# Antibody substitutions against an acyl-CoA thioesterase

The target is an acyl-CoA thioesterase from Hyphomicrobiales.

Target sequence: MTVTTERPSRDAFPAKTIQTLRYNDMDTAGHVNNAVYATLFEAGRVPLLYNPEQEMPPAGCHFSIVRLTINFLAETTWPGEVTIGTAVTRIGNSSADLFQAIFDGDRCCATAENVIVLTDSTTRKSTKLPDHARAWLQTLMLQEQG

Starting antibody Fv, numbered sequentially along each chain: VH: QVQLQESGPGLVKPSETLSLTCTVSGFSISNYYLHWVRQAPGKGLEWLGVIHSSGIFNYNTPFTSRLTISVDTSKNQFSLKLSSVTAADTAVYYCARQSKMNLDHWGQGTLVTVSS VL: EIVLTQSPDFQSVTPKEKVTITCRASQSVGSYLHWYQQKPDQSPKLLIKHTSTLESGIPSRFSGSGSGTDFTLTINSLEAEDAATYYCQQFRRLPMTFGQGTKLEIK

Folding the sequences together gives this model.
């Protein structure tokens, strides 16, 4: 398991979304359940990867998630909002590495590392990222802090 | 026929909030990334930010503390609020639709003047 | 932020001449460079996408070329209706940025 040791700043993320925490997201201690963090991270990445106007995923393809690592750094509670940052950190031939973070205000509460692979839906094998998909992912590259 | 139309007050006082709405027809905003761009009189184009109906957004760095872009899919509209305006915010404001990596359709623009 | 610098800022041109406008990026944008035309008191109009692909309905006298950091918009036989300001724009990275514009006027 690879864990990022630095806490990112909110401004480093090119894609941000706000999610309102719900009472049903809480455990009995009043903190967000660890399983809910995966759902919050999904809300941040899926709209970037599944957008017909961007031809994402490319025609005849889908994205497979081959690795997901979540690091829980601090607790959040209801009521409140969190901001989910999503960025790309590496673009390979058929794959991309995503980095995500969840913020309560400016406080980083969790991070996630994802590896996704573009998969041909018919053959079920990895396939090369076409130029337009690569271009879209490049606009989402993690920005330098500071 | 794809159309975007900006609307809102043409005059805003300094320190107040500029508020605009873009109404679209001929397409559903749920399918597109949507942008605001402005142009000060006699100047070039300045990108303000982007939103998607999923809630994904990004704002140009100078505006991160003052800008809010929101979407109302039921009305096929998205909006811009820019707080604490000054004379430097006087510009023609455009809404635009993203196709792939470019802005293929633009509204006609609306002039907003920030003046006492 | 990727800065786009256009040249020239202004050009007075004669109909039927060939006109060339350049755009230089402060860092590589690959092929993700687009051109817009803005006539007086009108909104910008997408002219060329991805360096060299004409948008539907754009006359073939317009062409685009270049790669990386150096790009060119060419009008091969200028018509009076082409008097406008032309902007290049990159979307390789956010923030989306525009060149400062090149104004063409008819002599």

All structures and outcomes here are computed predictions rather than measurements, and real binding may differ.

## Trial 1: heavy-chain Y32F + light-chain F91V

Heavy-chain Y32, in CDR-H1, rests against target E53, and light-chain F91, in CDR-L3, against target T139. With phenylalanine and valine in their places, where does the variant stand relative to the starting design, our reference?

Behind it in predicted binding. F32 still meets target E53, but V91 only grazes target T139, and light-chain R93 leaves target M141. Valine may be too short to replace the ring, though neither substitution is tested alone.

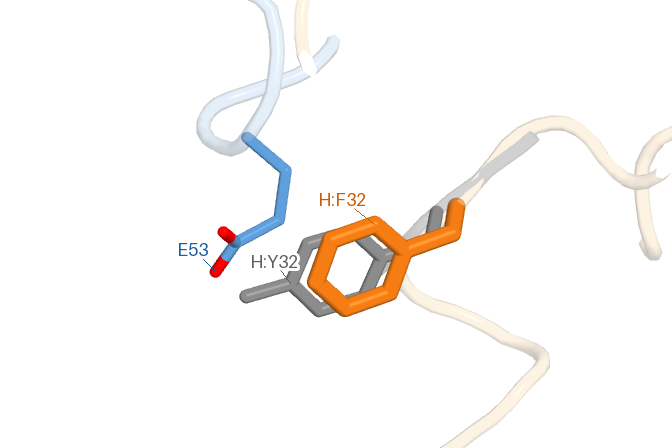
Heavy-chain Y32F beside target E53, with the old side chain in gray, the new one in orange and the target in blue. Dashes in these pictures mark polar contacts in a single prediction; the text goes by what most predictions agree on, which may be fewer bonds.

## Trial 2: heavy-chain K100G

Heavy-chain K100, in CDR-H3, lies along target E55 and forms a salt bridge with it, while its backbone hydrogen-bonds to target E53 and Q54. Suppose someone claims that glycine here makes a better binder. Do you agree?

The prediction disagrees: the two are about equal, so lysine stays. The antibody adopts a different pose, with the G100 backbone hydrogen-bonded to target E55. That rearrangement may offset the lost salt bridge.

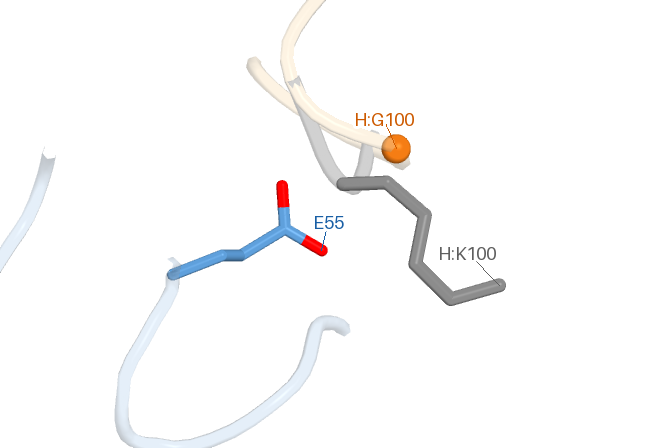
Heavy-chain K100G near target E55, with the old binder laid onto the new pose.

## Trial 3: heavy-chain F57I

Heavy-chain F57, in CDR-H2, lies across target strand residues K16, T17 and I18, and shares a backbone hydrogen bond with K16. Does isoleucine send predicted binding up, down, or leave it flat?

Down, by a long way. The variant has no reliable placement on the target, so its contacts cannot be read. Isoleucine is also hydrophobic, which suggests that the broad, flat shape of the ring matters.

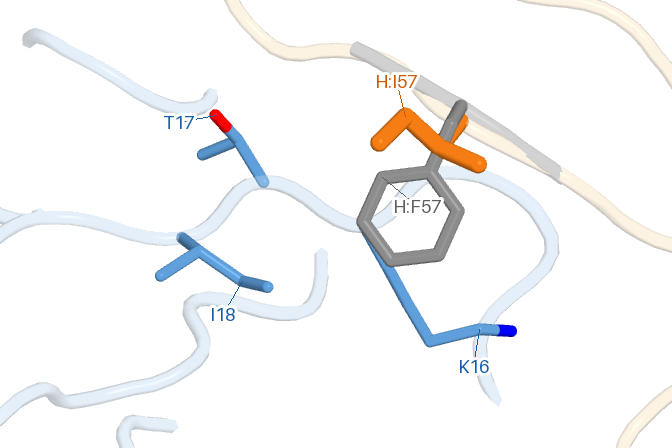
Heavy-chain F57I laid onto the reference pose, with target K16, T17 and I18.

## Trial 4: heavy-chain Y32N + light-chain F91Q

The rings of heavy-chain Y32 and light-chain F91, which meet target E53 and T139 respectively, both give way to polar amides. Where would you place this variant against the reference?

Far behind, according to the prediction, with no dependable bound arrangement. Smaller polar side chains probably cannot supply the packing surface of the rings, but we cannot divide the loss between the two positions.

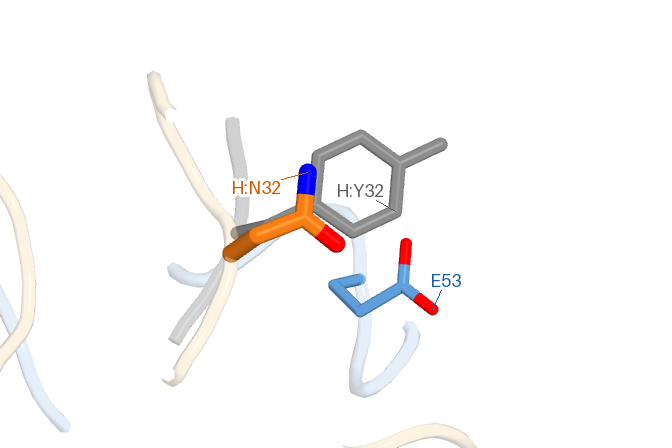
Heavy-chain Y32N beside target E53.

## Trial 5: heavy-chain F57Q

Glutamine now replaces the heavy-chain F57 ring that covers target K16, T17 and I18. Would you accept the claim that this binds better?

It is predicted to bind far worse, and its position on the target is uncertain. A flexible polar side chain fails here as a branched hydrophobic one does, again suggesting that this strand favors a ring.

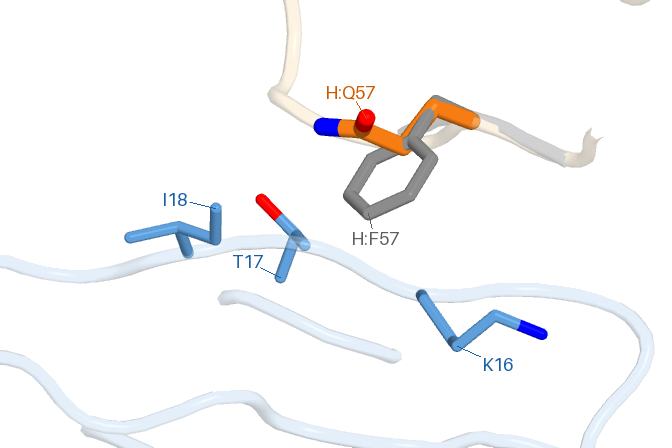
Heavy-chain F57Q laid onto the reference pose, with target K16, T17 and I18.

## Trial 6: heavy-chain M101L

Heavy-chain M101, in CDR-H3, sits against W136 and T139 on a target helix. Up, down or flat: what does leucine do to binding?

Up, in the prediction, and this variant becomes the reference. L101 keeps both contacts and adds target A135, while light-chain R93 gains a hydrogen bond to the backbone of target L142. Leucine, branched and less flexible than methionine, may fit this largely nonpolar patch more snugly.

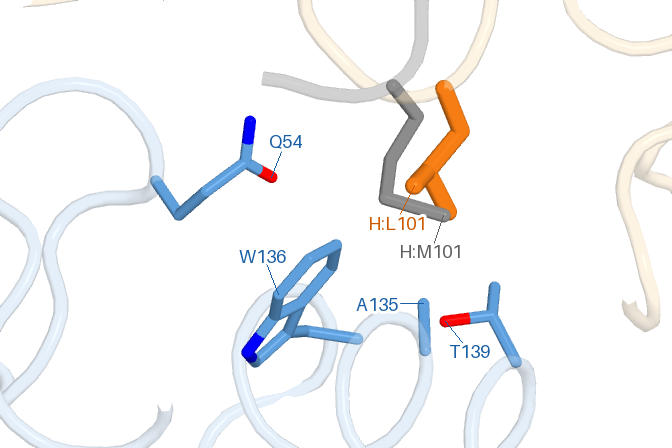
Heavy-chain M101L with target Q54, A135, W136 and T139.

## Trial 7: heavy-chain Y33N

In the new reference, heavy-chain Y33 of CDR-H1 leans on target W136 and hydrogen-bonds to target N51. Where does asparagine leave us?

Far behind in modelled binding. N33 only brushes target N51, Q54 and W136, and heavy-chain L101 also loses W136. A new hydrogen bond from heavy-chain T64 to target D11 does not compensate. The large ring seems to support the packing around the target's tryptophan.

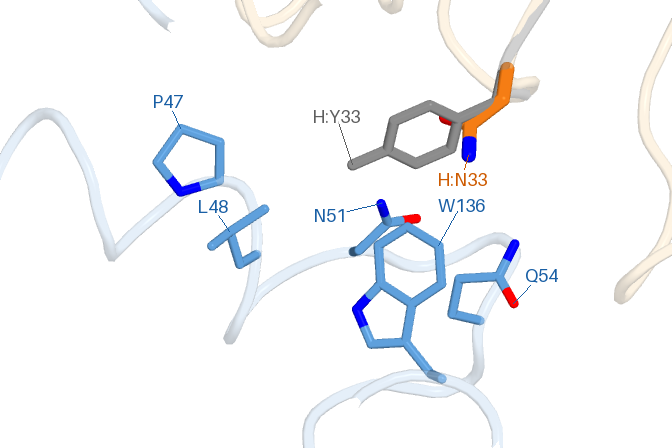
Heavy-chain Y33N with target P47, L48, N51, Q54 and W136.

## Trial 8: heavy-chain N31S

Heavy-chain N31, in CDR-H1, makes only glancing contact with target E53. The claim is that serine improves binding. Agree or disagree?

Disagree: predicted binding is about equal, and asparagine stays. S31 is just as marginal a neighbor of target E53, although heavy-chain K100 gains a hydrogen bond to that residue's backbone. Exchanging small polar groups with so little contact probably costs little and earns little.

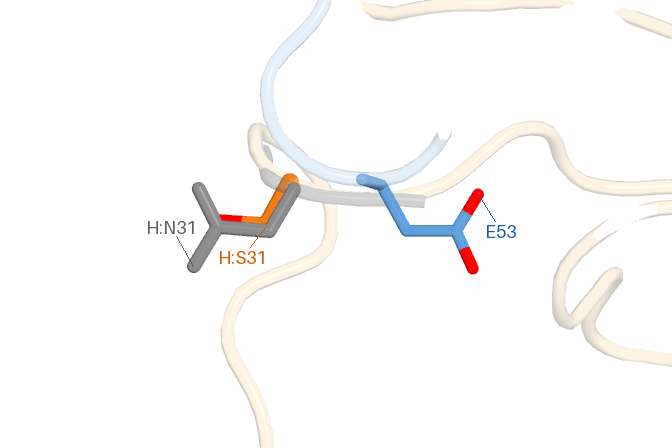
Heavy-chain N31S beside target E53.

## Trial 9: heavy-chain H52Q + light-chain R92Y

Heavy-chain H52, in CDR-H2, scarcely reaches target N51. Light-chain R92, in CDR-L3, lies against target Q138 and shares a backbone hydrogen bond with target T139. With glutamine and tyrosine respectively, does binding rise, fall or hold?

It is predicted to rise, and both substitutions enter the reference. Q52 has no consistent target contact, while Y92 keeps the arginine's interactions. Heavy-chain K100 gains packing against target E55, but heavy-chain L101 loses target W136 and T139. These contacts do not explain the gain, and neither substitution can take sole credit.

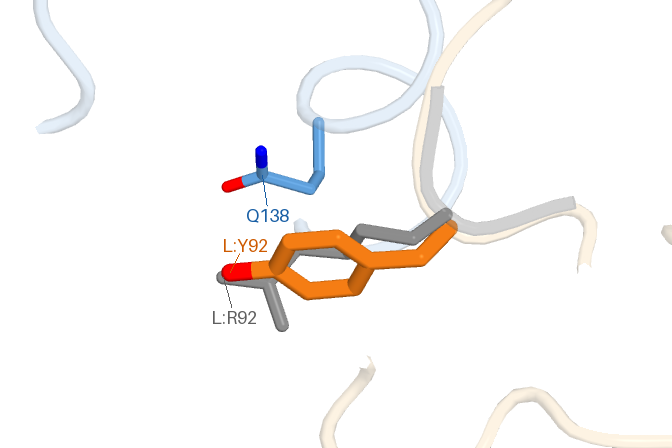
Light-chain R92Y beside target Q138.

## Trial 10: heavy-chain F57I

Heavy-chain F57 still covers target K16, T17 and I18, with its backbone bonded to K16. Where does isoleucine stand against this updated reference?

Far behind in predicted binding, once more without a trustworthy pose. The improvements elsewhere apparently do not relieve the dependence on this phenylalanine.

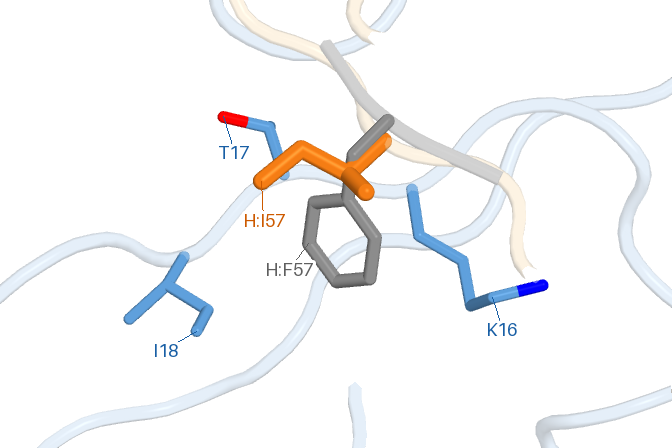
Heavy-chain F57I laid onto the updated reference pose, with target K16, T17 and I18.

## Trial 11: heavy-chain G55S + light-chain R93K

Heavy-chain G55, in CDR-H2, skims target K16 and T17, and light-chain R93, in CDR-L3, hydrogen-bonds to the backbone of target L142. Would you agree that serine and lysine make a better binder?

The prediction says a far worse one. S55 meets target P47 and bonds through its backbone to target T17, but heavy-chain S54 loses P47 and heavy-chain I56 loses T17. K93 drops the arginine's hydrogen bond and only grazes target Q138 and T139. Although heavy-chain L101 regains target W136 and T139, a disturbed CDR-H2, the missing bond or both may outweigh that.

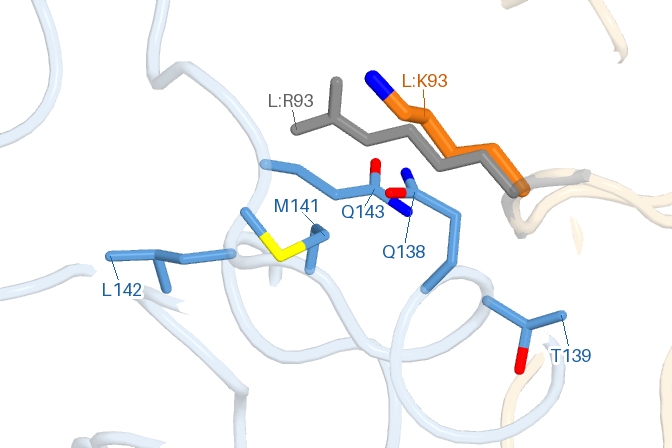
Light-chain R93K with target Q138, T139, M141, L142 and Q143.

## Trial 12: heavy-chain F57I + heavy-chain K100L

Isoleucine replaces heavy-chain F57 over target K16 to I18. Leucine replaces heavy-chain K100, which hydrogen-bonds to target E53 and Q54 and pairs with the charge of target E55. Up, down or flat?

Sharply down in computed binding, with no credible placement. F57I alone is enough to produce such a fall, so we learn little about leucine at heavy-chain position 100.

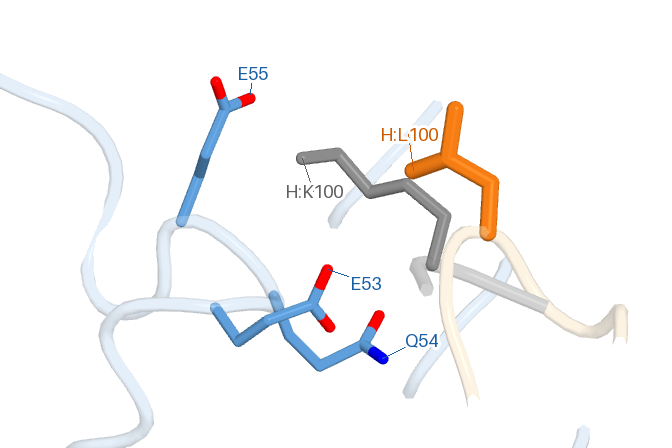
Heavy-chain K100L laid onto the reference pose, with target E53, Q54 and E55.

## Trial 13: heavy-chain L101E + light-chain Y92R

Heavy-chain L101, touching target A135, becomes glutamate. Light-chain Y92, resting on target Q138 and backbone-bonded to target T139, returns to arginine. Is this variant ahead of the reference, behind it or level?

Far behind, as predicted binding goes, and no reliable complex emerges. Earlier designs accommodate light-chain R92, so suspicion falls on placing a charge against the nonpolar patch at target A135 and W136, though the glutamate is not tested alone.

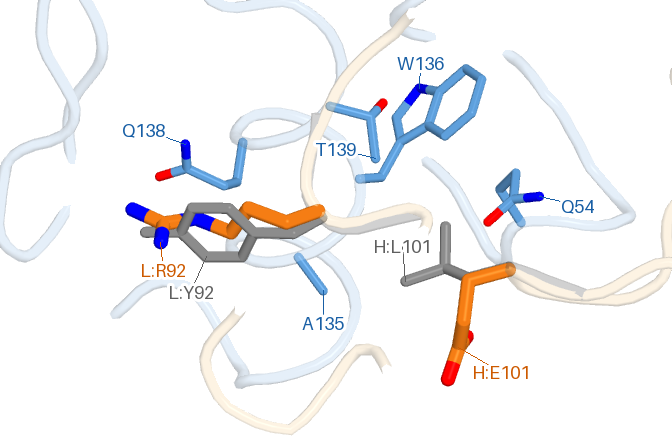
Light-chain Y92R + heavy-chain L101E laid onto the reference pose, with target Q54, A135, W136, Q138 and T139.

## Trial 14: heavy-chain G55Y + light-chain F91Y

Heavy-chain G55 lightly touches target K16 and T17, while light-chain F91 presses on target T139. Someone claims that tyrosine at both sites binds better. Are you persuaded?

It is expected to bind far worse. Y55 packs against target T17 and makes backbone hydrogen bonds to it, Y91 retains target T139, and heavy-chain L101 regains that residue. Yet heavy-chain S54 and I56 again lose target P47 and T17 respectively. The repeated pattern suggests that replacing glycine unsettles its neighbors, although the light-chain hydroxyl could also contribute.

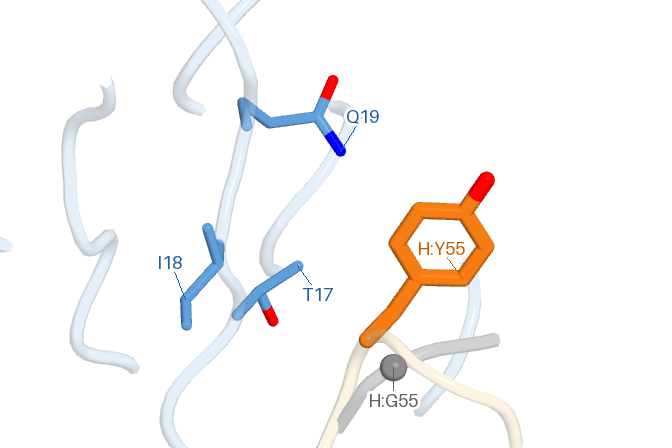
Heavy-chain G55Y with target T17, I18 and Q19.

## Trial 15: heavy-chain G55L + light-chain Y92S

Leucine replaces heavy-chain G55 at the edge of target K16 and T17, and serine replaces the light-chain Y92 ring on target Q138. Which way does predicted binding move, if at all?

Steeply down. L55 only skims target K16 through Q19, and S92 keeps the backbone bond to target T139 but loses Q138. Heavy-chain S54 leaves target P47, and heavy-chain I56 and F57 leave target T17. New contacts of heavy-chain L101 with target W136 and light-chain R93 with target M141 do not compensate. CDR-H2 may need glycine's small size or backbone freedom, though losing the tyrosine may also matter.

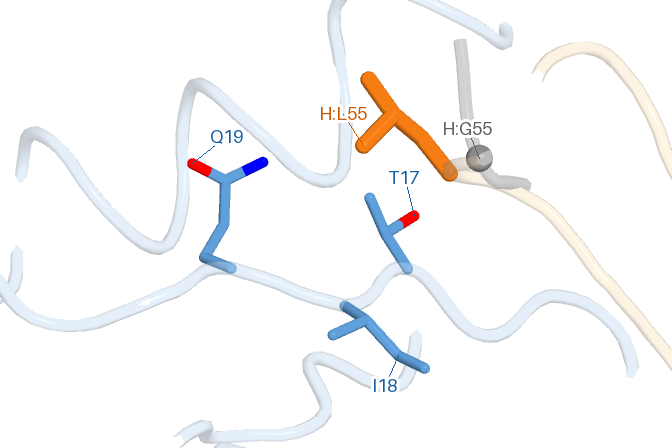
Heavy-chain G55L with target T17, I18 and Q19.

## Trial 16: heavy-chain Y33H

Heavy-chain Y33 rests against target W136. With histidine there, where does the variant stand relative to the reference?

Behind it in the prediction. H33 keeps target W136 and hydrogen-bonds to target N51, while light-chain R93 loses its bond to target L142. Taken with the larger fall for asparagine, this suggests that a smaller ring replaces only part of tyrosine's packing.

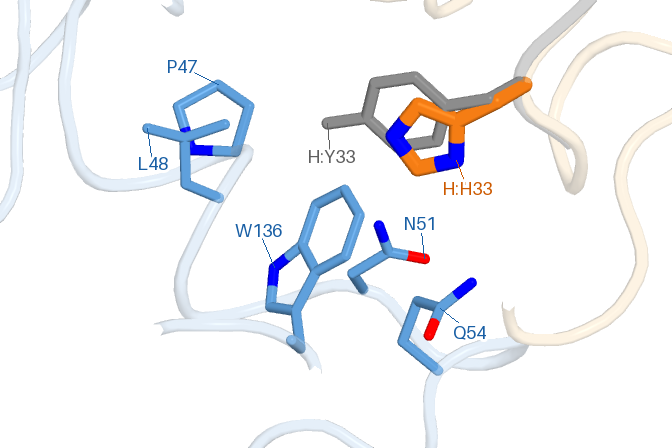
Heavy-chain Y33H with target P47, L48, N51, Q54 and W136.

## Trial 17: heavy-chain Y32R + heavy-chain N58A

Heavy-chain Y32 lies against target E53. Heavy-chain N58, in CDR-H2, touches target P14 and hydrogen-bonds to its backbone. The claim is that arginine and alanine, respectively, improve binding. Agree or disagree?

Agree: predicted binding improves, and both enter the reference. R32 keeps the contact with target E53 and adds a salt bridge, while A58 hardly reaches target P14. Heavy-chain N31 gains a backbone hydrogen bond to target N51, heavy-chain L101 regains target W136, and heavy-chain I56 loses target A15. Charge pairing is a plausible reason, but the two substitutions are not separated.

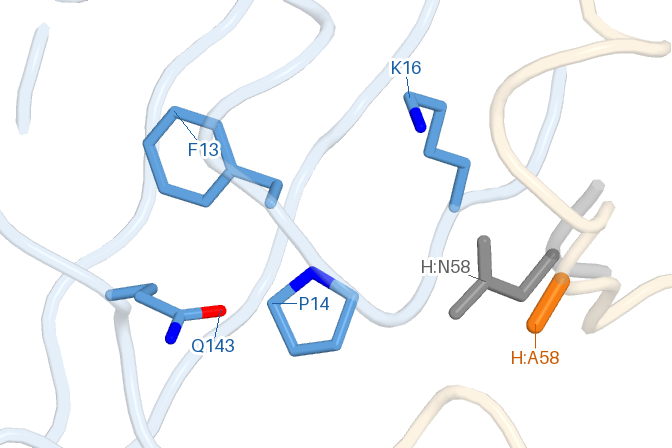
Heavy-chain N58A with target F13, P14, K16 and Q143.

## The resulting design and what the target favors

The best design overall carries heavy-chain Y32R + H52Q + N58A + M101L and light-chain R92Y. It is predicted to bind far better than the start, with a confidently modelled interface.

Final sequence: VH: QVQLQESGPGLVKPSETLSLTCTVSGFSISNRYLHWVRQAPGKGLEWLGVIQSSGIFAYNTPFTSRLTISVDTSKNQFSLKLSSVTAADTAVYYCARQSKLNLDHWGQGTLVTVSS VL: EIVLTQSPDFQSVTPKEKVTITCRASQSVGSYLHWYQQKPDQSPKLLIKHTSTLESGIPSRFSGSGSGTDFTLTINSLEAEDAATYYCQQFYRLPMTFGQGTKLEIK

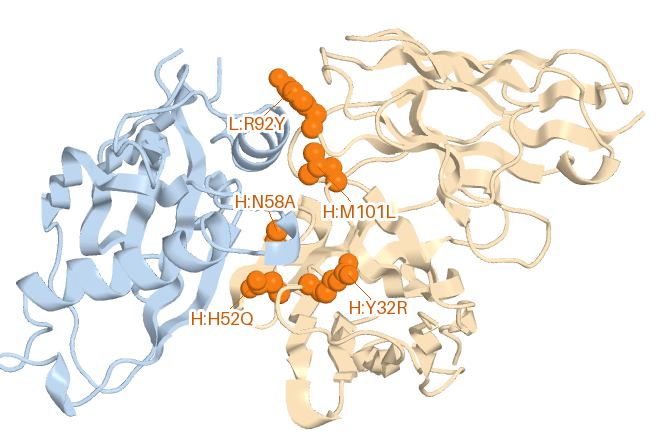
The final complex, with the target in pale blue, the binder in pale orange and side chains that differ from the start as orange spheres.

What, then, does this target want? Along its strand from K16 to I18, the predictions favor phenylalanine at heavy-chain 57, with heavy-chain S54 and I56 seated on target P47. They also appear to favor glycine at heavy-chain 55, although each replacement comes with a second substitution.

At the target helix spanning A135 to T139, they favor a large aromatic at heavy-chain 33 and leucine at heavy-chain 101. Light-chain F91 and Y92 complete that surface, and light-chain R93 reaches the backbone of target L142, with evidence for these three coming only from paired substitutions.

Opposite acidic target E53 and E55, the favored design places positive charges at heavy-chain 32 and 100, though glycine at 100 does about as well in another pose. Above all, the predictions advise against removing the rings at heavy-chain 33 and 57 and, more tentatively, against shrinking light-chain 91, adding a side chain at heavy-chain 55 or putting a negative charge at heavy-chain 101.